Biochemist: What are the two sequences?

Structural biologist: The target is a UspA domain-containing protein from a Clostridiaceae bacterium: MKTRKQERKKTVLVWVTNPDACQSIVSAGRKLADDNKVELVIVSIQGSIKGDWNNRASDLKKLSEAAKSADAELTVVYSDDMYEAAHDTIKRFKPMIMVTGLPGNLGAGSFLEQIMNMAPGVPIYSVDMKENMKRLDTISLRIS

The starting design is a 74-residue minibinder: SEAEELFEELITLFKRLVNQLPSVPKKLSPRFRRILKEFEKKVKEYKEMVSSDSEELKFYEQSLEFFKKEAAQQ

Folding the sequences together gives this model.
Amino acid sequence: MKTRKQERKKTVLVWVTNPDACQSIVSAGRKLADDNKVELVIVSIQGSIKGDWNNRASDLKKLSEAAKSADAELTVVYSDDMYEAAHDTIKRFKPMIMVTGLPGNLGAGSFLEQIMNMAPGVPIYSVDMKENMKRLDTISLRIS
Amino acid sequence: SEAEELFEELITLFKRLVNQLPSVPKKLSPRFRRILKEFEKKVKEYKEMVSSDSEELKFYEQSLEFFKKEAAQQ
């Protein structure tokens, strides 16, 4: 007889890199979470807080307001090792879908490509400011 | 120095408070309130040790204001 699995419920995970421009991304994530009857998690990986003081409190406030408006769980990680932080986050939340903003600030071998490798088979969607969604793949990241 | 030790303690408390935010599903935990009270005390101590223009102090004061606002919501 196997013991019952001790697993967190699956989620829709929204990656927020720009707290000032996250409303469309969070809104899209809420719709996806509702459609799939799962919880919505907003995650922001910030660099170490031993610097860049000017906007850190304001950014946290903006992230909190966005999470509240979407009835979402918020996680903020302060780390200079973005890949380790992302890996731990994916392992913790076990997303069935991931959502992000436009990939224009990322290179082909960048954060999003690494996230795709960390969660193979999990679809990733980019969302623009008008809430248009596009599924990402490795070729799309390199061309865009 | 005492100010450097207090700075590191404040960073630790800040991270603990942030970590409690996802677990506040519209109700404030007693643990959050205890950490916040300690954070506020140490911010006041830090303020006495550094320049009023300190960027670190501004960050802690803005963070304190934010967490106190969160604590006031039901």

Every structure and outcome here is a computational prediction, not an experimental measurement.

Biochemist: Where does the binder sit?

Structural biologist: It lies against a target helix carrying Trp53, Leu60, Lys61 and Lys68, with loop residue Ile49 and strand residue Tyr78 nearby. The binder's first and third helices supply most of the contacts.

Biochemist: What happens in round one, with V18W and F66T?

Structural biologist: The modelled interface deteriorates sharply. Binder Val18, in helix 1, touches target Leu60, Val76 and Tyr78, while binder Phe66, in helix 3, rests against target Leu60, Lys61 and Ser64. The variant has no reliable placement. Tryptophan may crowd one spot or threonine underfill the other.

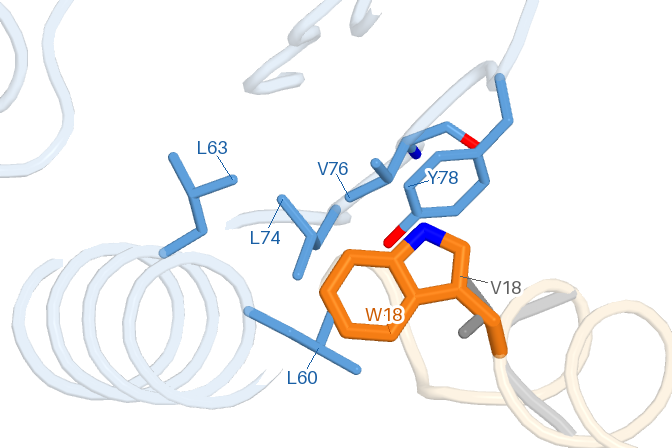
V18W overlaid on the earlier pose near target Leu60, Val76 and Tyr78, with the old side chain gray, the new one orange and target residues blue. Only one of the repeated predictions is pictured each time, with dashes for its possible hydrogen bonds; only those that persist from model to model count as bonds in the text.

Biochemist: And E55P with K69E?

Structural biologist: Predicted affinity increases, making this the current lead. Both changes are in helix 3. Binder Lys69 sits near the like charge of target Lys61, and Glu69 turns that into a salt bridge. Binder Pro55 touches target Trp53, as the glutamate does. The charge reversal is an appealing explanation, but either change could contribute.

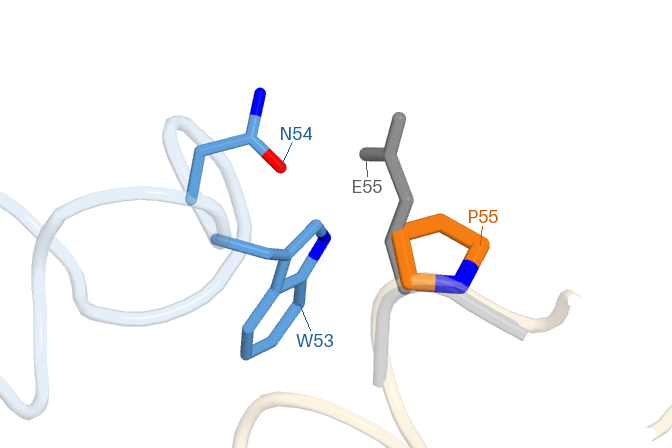
E55P beside target Trp53 and Asn54.

Biochemist: What about P55M?

Structural biologist: It scores below the current lead. Either residue touches target Trp53, so the contacts don't explain the loss. Proline's rigidity may suit the start of helix 3, and it stays.

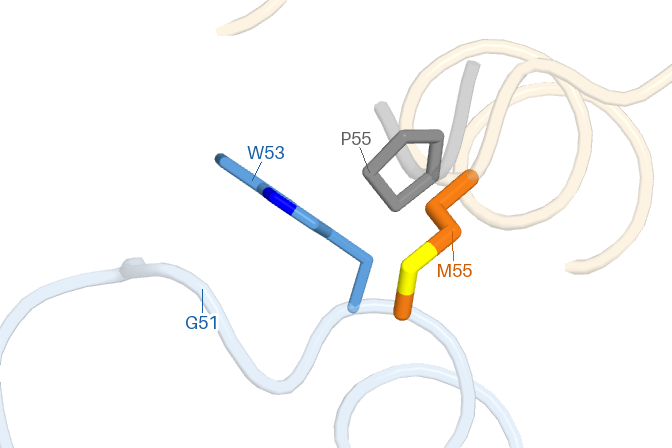
P55M beside target Gly51 and Trp53.

Biochemist: How do V24T and E56W fare?

Structural biologist: They bring a large predicted loss. In the current lead, binder Val24, in a loop, meets target Asp71, and binder Glu56, in helix 3, meets target Trp53. The variant's position is uncertain, so whether the tryptophan's bulk or the threonine's polarity matters remains open.

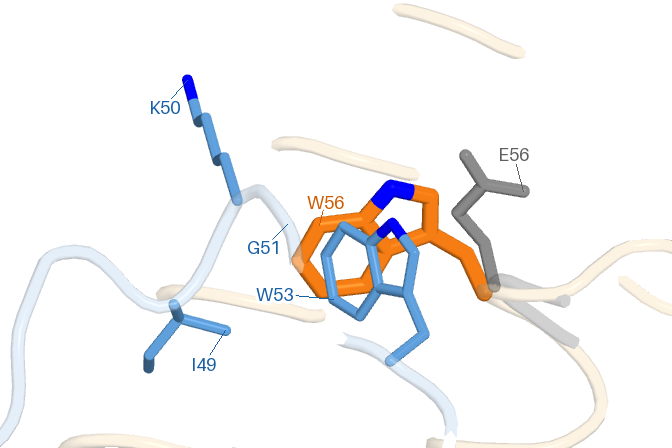
E56W overlaid on the earlier pose near target Ile49, Lys50 and Trp53.

Biochemist: What does F66Q do?

Structural biologist: It is predicted to be strongly deleterious, leaving no dependable binding arrangement. This round isolates binder Phe66. Its broad ring probably covers target Leu60 and the hydrocarbon stem of Lys61 in a way that flexible, polar glutamine cannot.

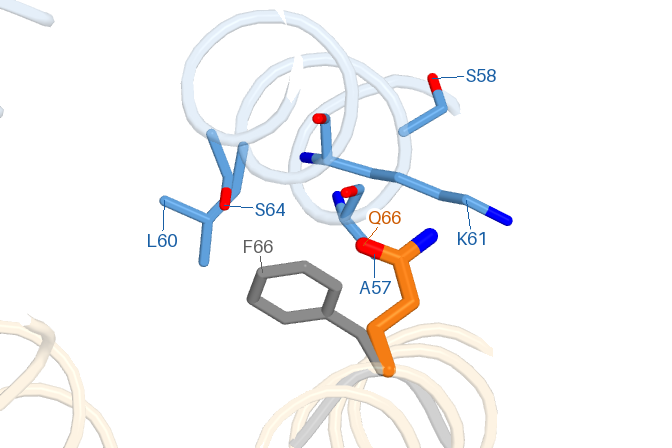
F66Q overlaid on the earlier pose near target Leu60, Lys61 and Ser64.

Biochemist: And K15E together with E56L?

Structural biologist: Predicted affinity decreases steeply. Binder Lys15, in helix 1, lies against target Ile49, and binder Glu56 against target Trp53, but the variant finds no convincing fit. Glutamate offers less hydrocarbon than lysine to an isoleucine, though the leucine could equally be responsible.

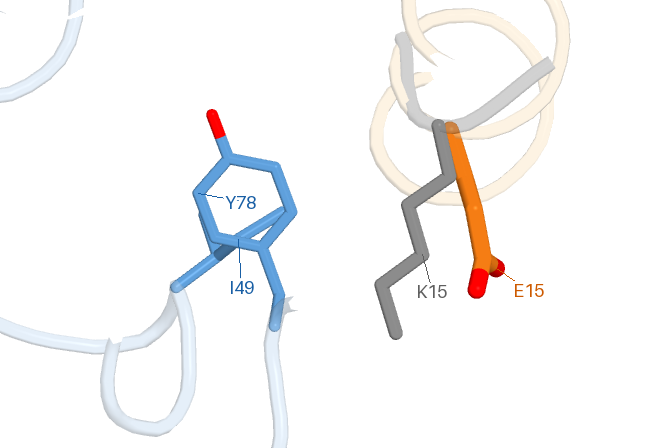
K15E overlaid on the earlier pose near target Ile49 and Tyr78.

Biochemist: What comes of V24A and E56R?

Structural biologist: The modelled interface improves, and both changes enter the current lead. Binder Ala24 still touches target Asp71, and binder Arg56 still touches target Trp53. Arginine can lie favorably against an aromatic ring, which may help, although its effect isn't isolated. The gain comes even though target Lys50 loses its contact with binder Phe7 and its salt bridge with binder Glu8.

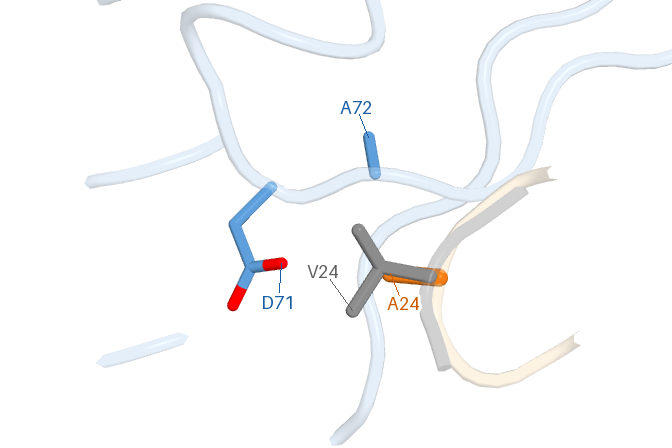
V24A beside target Asp71 and Ala72.

Biochemist: How about F66L?

Structural biologist: It scores far below the current lead. Binder Leu66 keeps contact with target Leu60 and Lys61 but no longer reaches Ser64. Binder Leu21 settles against target Leu60, evidently without compensating. Hydrophobicity alone seems insufficient at position 66, where the ring's size and shape probably matter.

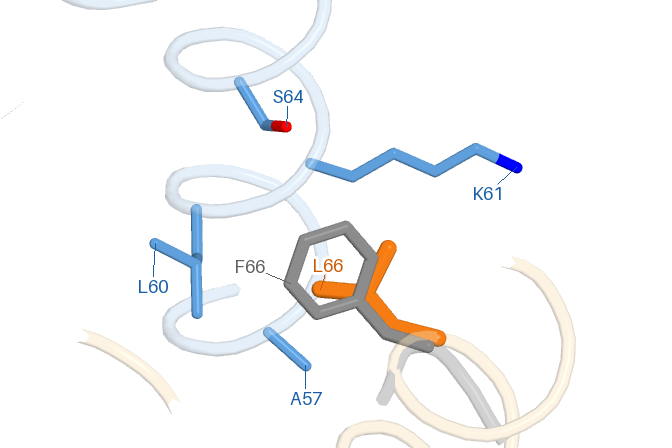
F66L beside target Leu60, Lys61 and Ser64.

Biochemist: What happens with L21F and F67V?

Structural biologist: The pair gives a large predicted loss. Binder Leu21, in a loop, only grazes target Leu60, while binder Phe67, in helix 3, rests against it. With the ring shifted from one position to the other, the binder cannot be placed reliably. Valine may leave a gap, or the new phenylalanine may not fit.

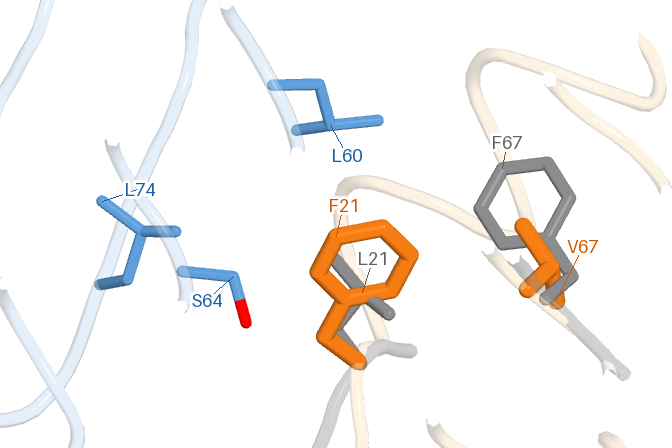
L21F and F67V overlaid on the earlier pose near target Leu60, Ser64 and Leu74.

Biochemist: And P25E?

Structural biologist: Predicted affinity drops markedly. Binder Pro25, in a loop, just brushes target Glu39, and Glu25 makes no consistent contact. So faint a contact hardly explains the loss. Proline may hold the loop in shape, or the added negative charge may be unwelcome near target Asp71.

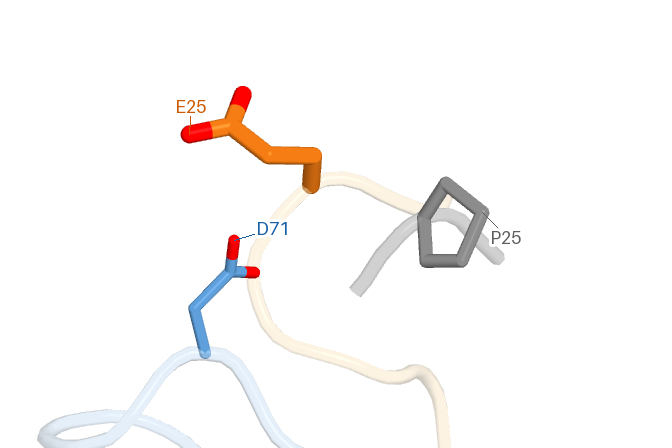
P25E near target Asp71, with the old binder overlaid on the new pose.

Biochemist: What about I11L with F66M?

Structural biologist: The modelled interface deteriorates badly, with no trustworthy pose. Binder Ile11, in helix 1, normally contacts target Ile49 and Trp53, and methionine removes the binder's ring from beside target Leu60. The result fits the other losses at position 66, but leucine's different branching could also contribute.

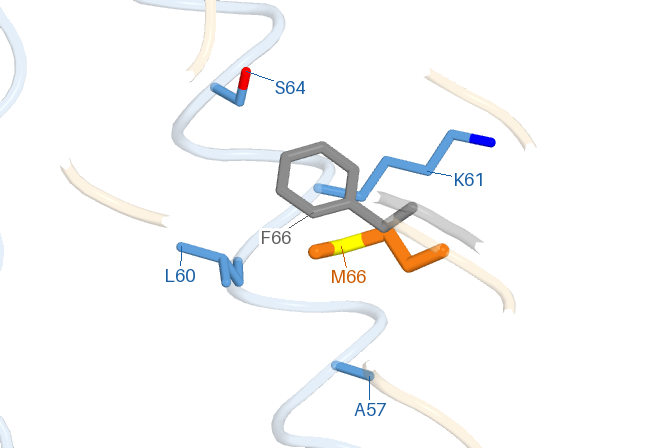
F66M beside target Leu60, Lys61 and Ser64.

Biochemist: How do S52P and R56E compare?

Structural biologist: Together they score below the current lead. Binder position 52, in a loop, makes no lasting target contact as serine or proline. Binder Glu56 touches target Trp53, as the arginine does, and adds a hydrogen bond to it. That bond doesn't secure a gain: arginine may suit the ring better, or proline may strain the loop.

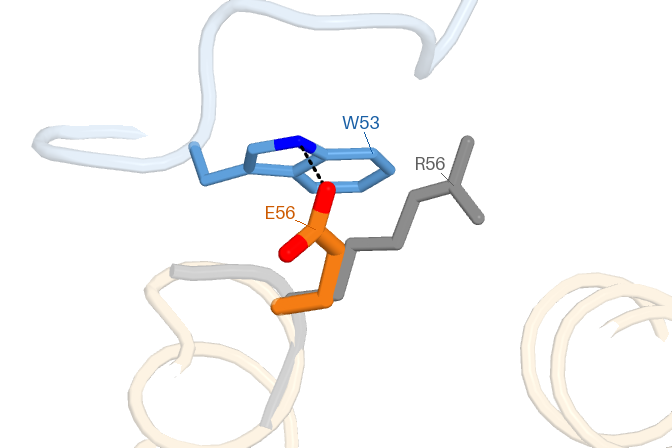
R56E beside target Trp53.

Biochemist: And F66L combined with E69F?

Structural biologist: That is predicted to be strongly deleterious. Binder Leu66 again misses target Ser64, and Phe69 gives up the salt bridge to target Lys61 without finding a stable partner. Binder Ile11 also loses target Trp53, and binder Ser23 loses target Glu73. F66L alone already brings a large loss, so the bridge's own worth is unclear.

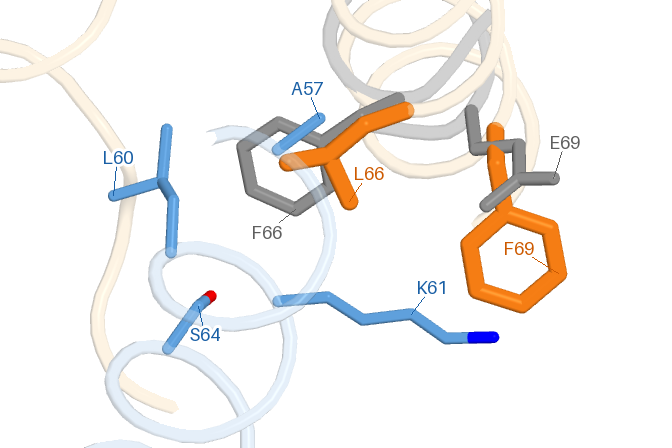
F66L and E69F beside target Leu60, Lys61 and Ser64.

Biochemist: What do F59Y and F66L give?

Structural biologist: Predicted affinity decreases greatly, and the binder's placement becomes uncertain. Binder Phe59, in helix 3, nestles against target Ile49, Trp53 and Arg56, where an added hydroxyl might be awkward to bury. With the leucine at position 66 also present, though, tyrosine cannot be judged separately.

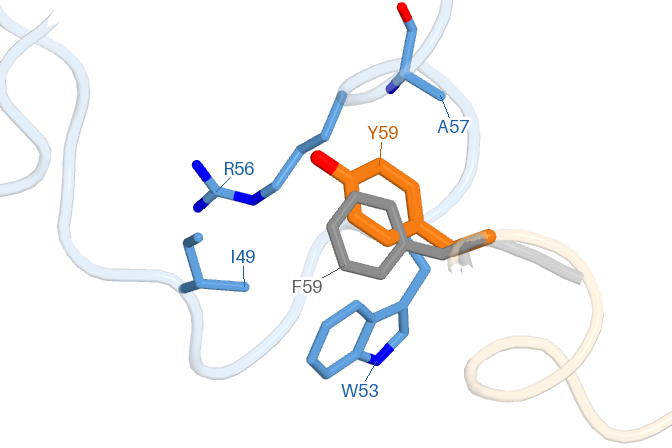
F59Y overlaid on the earlier pose near target Ile49, Trp53, Arg56 and Ala57.

Biochemist: How about S63Y and E69W?

Structural biologist: They score far below the current lead, with no well-defined complex. Binder Ser63, in helix 3, lightly touches target Ala57, and tyrosine may be too large there. Tryptophan also cannot supply binder Glu69's salt bridge to target Lys61. Either could account for the loss.

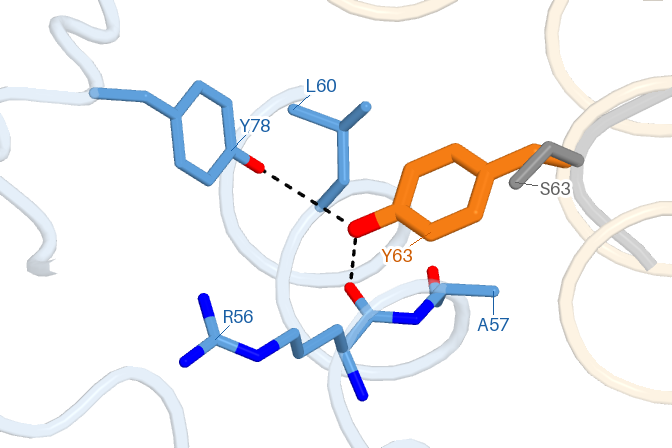
S63Y beside target Arg56, Ala57, Leu60 and Tyr78.

Biochemist: What does K15Y do?

Structural biologist: It is predicted to be beneficial and joins the current lead. Binder Lys15 contacts target Ile49 and Tyr78; Tyr15 keeps both and adds a hydrogen bond to the Ile49 backbone. A ring with a polar tip plausibly suits this hydrophobic patch with an available backbone group. Elsewhere, binder Ser23 now touches target Leu74 and hydrogen bonds to its backbone, while binder Ile11 loses target Trp53 and binder Val18 loses target Val76.

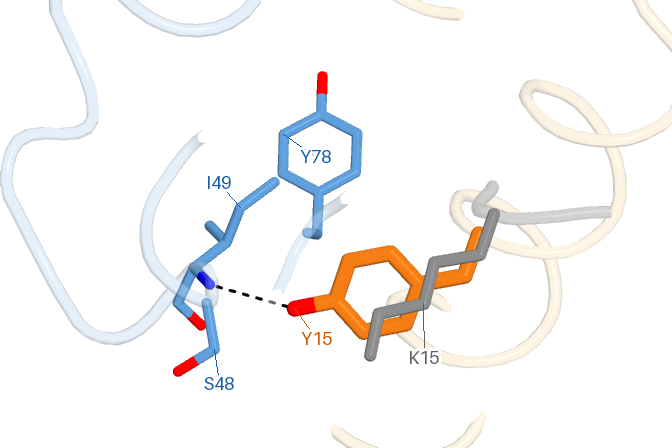
K15Y beside target Ser48, Ile49 and Tyr78.

Biochemist: Which design is best overall?

Structural biologist: The one carrying K15Y, V24A, E55P, E56R and K69E. It scores far above the start, and its interface is predicted with confidence.

Its sequence is: SEAEELFEELITLFYRLVNQLPSAPKKLSPRFRRILKEFEKKVKEYKEMVSSDSPRLKFYEQSLEFFKEEAAQQ

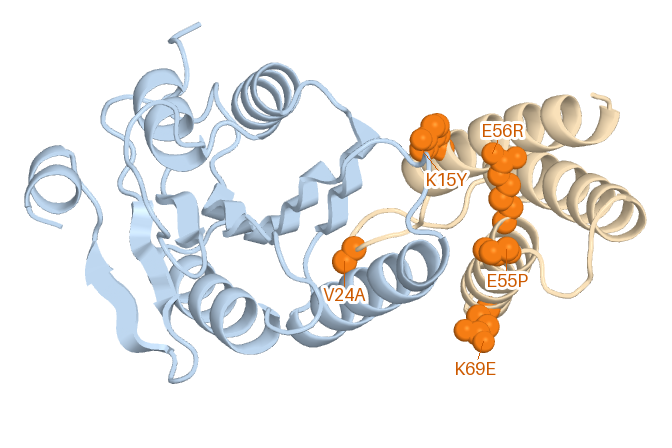
The whole final complex, with the target pale blue, the binder pale orange and side chains that differ from the start as orange spheres.

Biochemist: So what does this target want from a binder?

Structural biologist: The predictions favor an aromatic, hydrophobic face with complementary charges at its edge. Binder Phe14, Phe66 and Phe67 cover target Leu60, with the clearest evidence for keeping Phe66. Binder Phe7, Pro55, Arg56 and Phe59 surround target Trp53. Binder Ile11, Phe14, Tyr15 and Val18 cover the patch formed by target Ile49 and Tyr78, with Tyr15 also bonding to the backbone. Acidic binder Glu69 and Glu70 pair with target Lys61 and Lys68, and binder Ser23 bonds to the backbone of target Leu74.

The predictions argue against smaller or nonaromatic residues at binder position 66, glutamate in place of Pro25, and methionine in place of Pro55. Added bulk at binder positions 18, 21 and 63 also looks risky, although that evidence comes only from paired changes.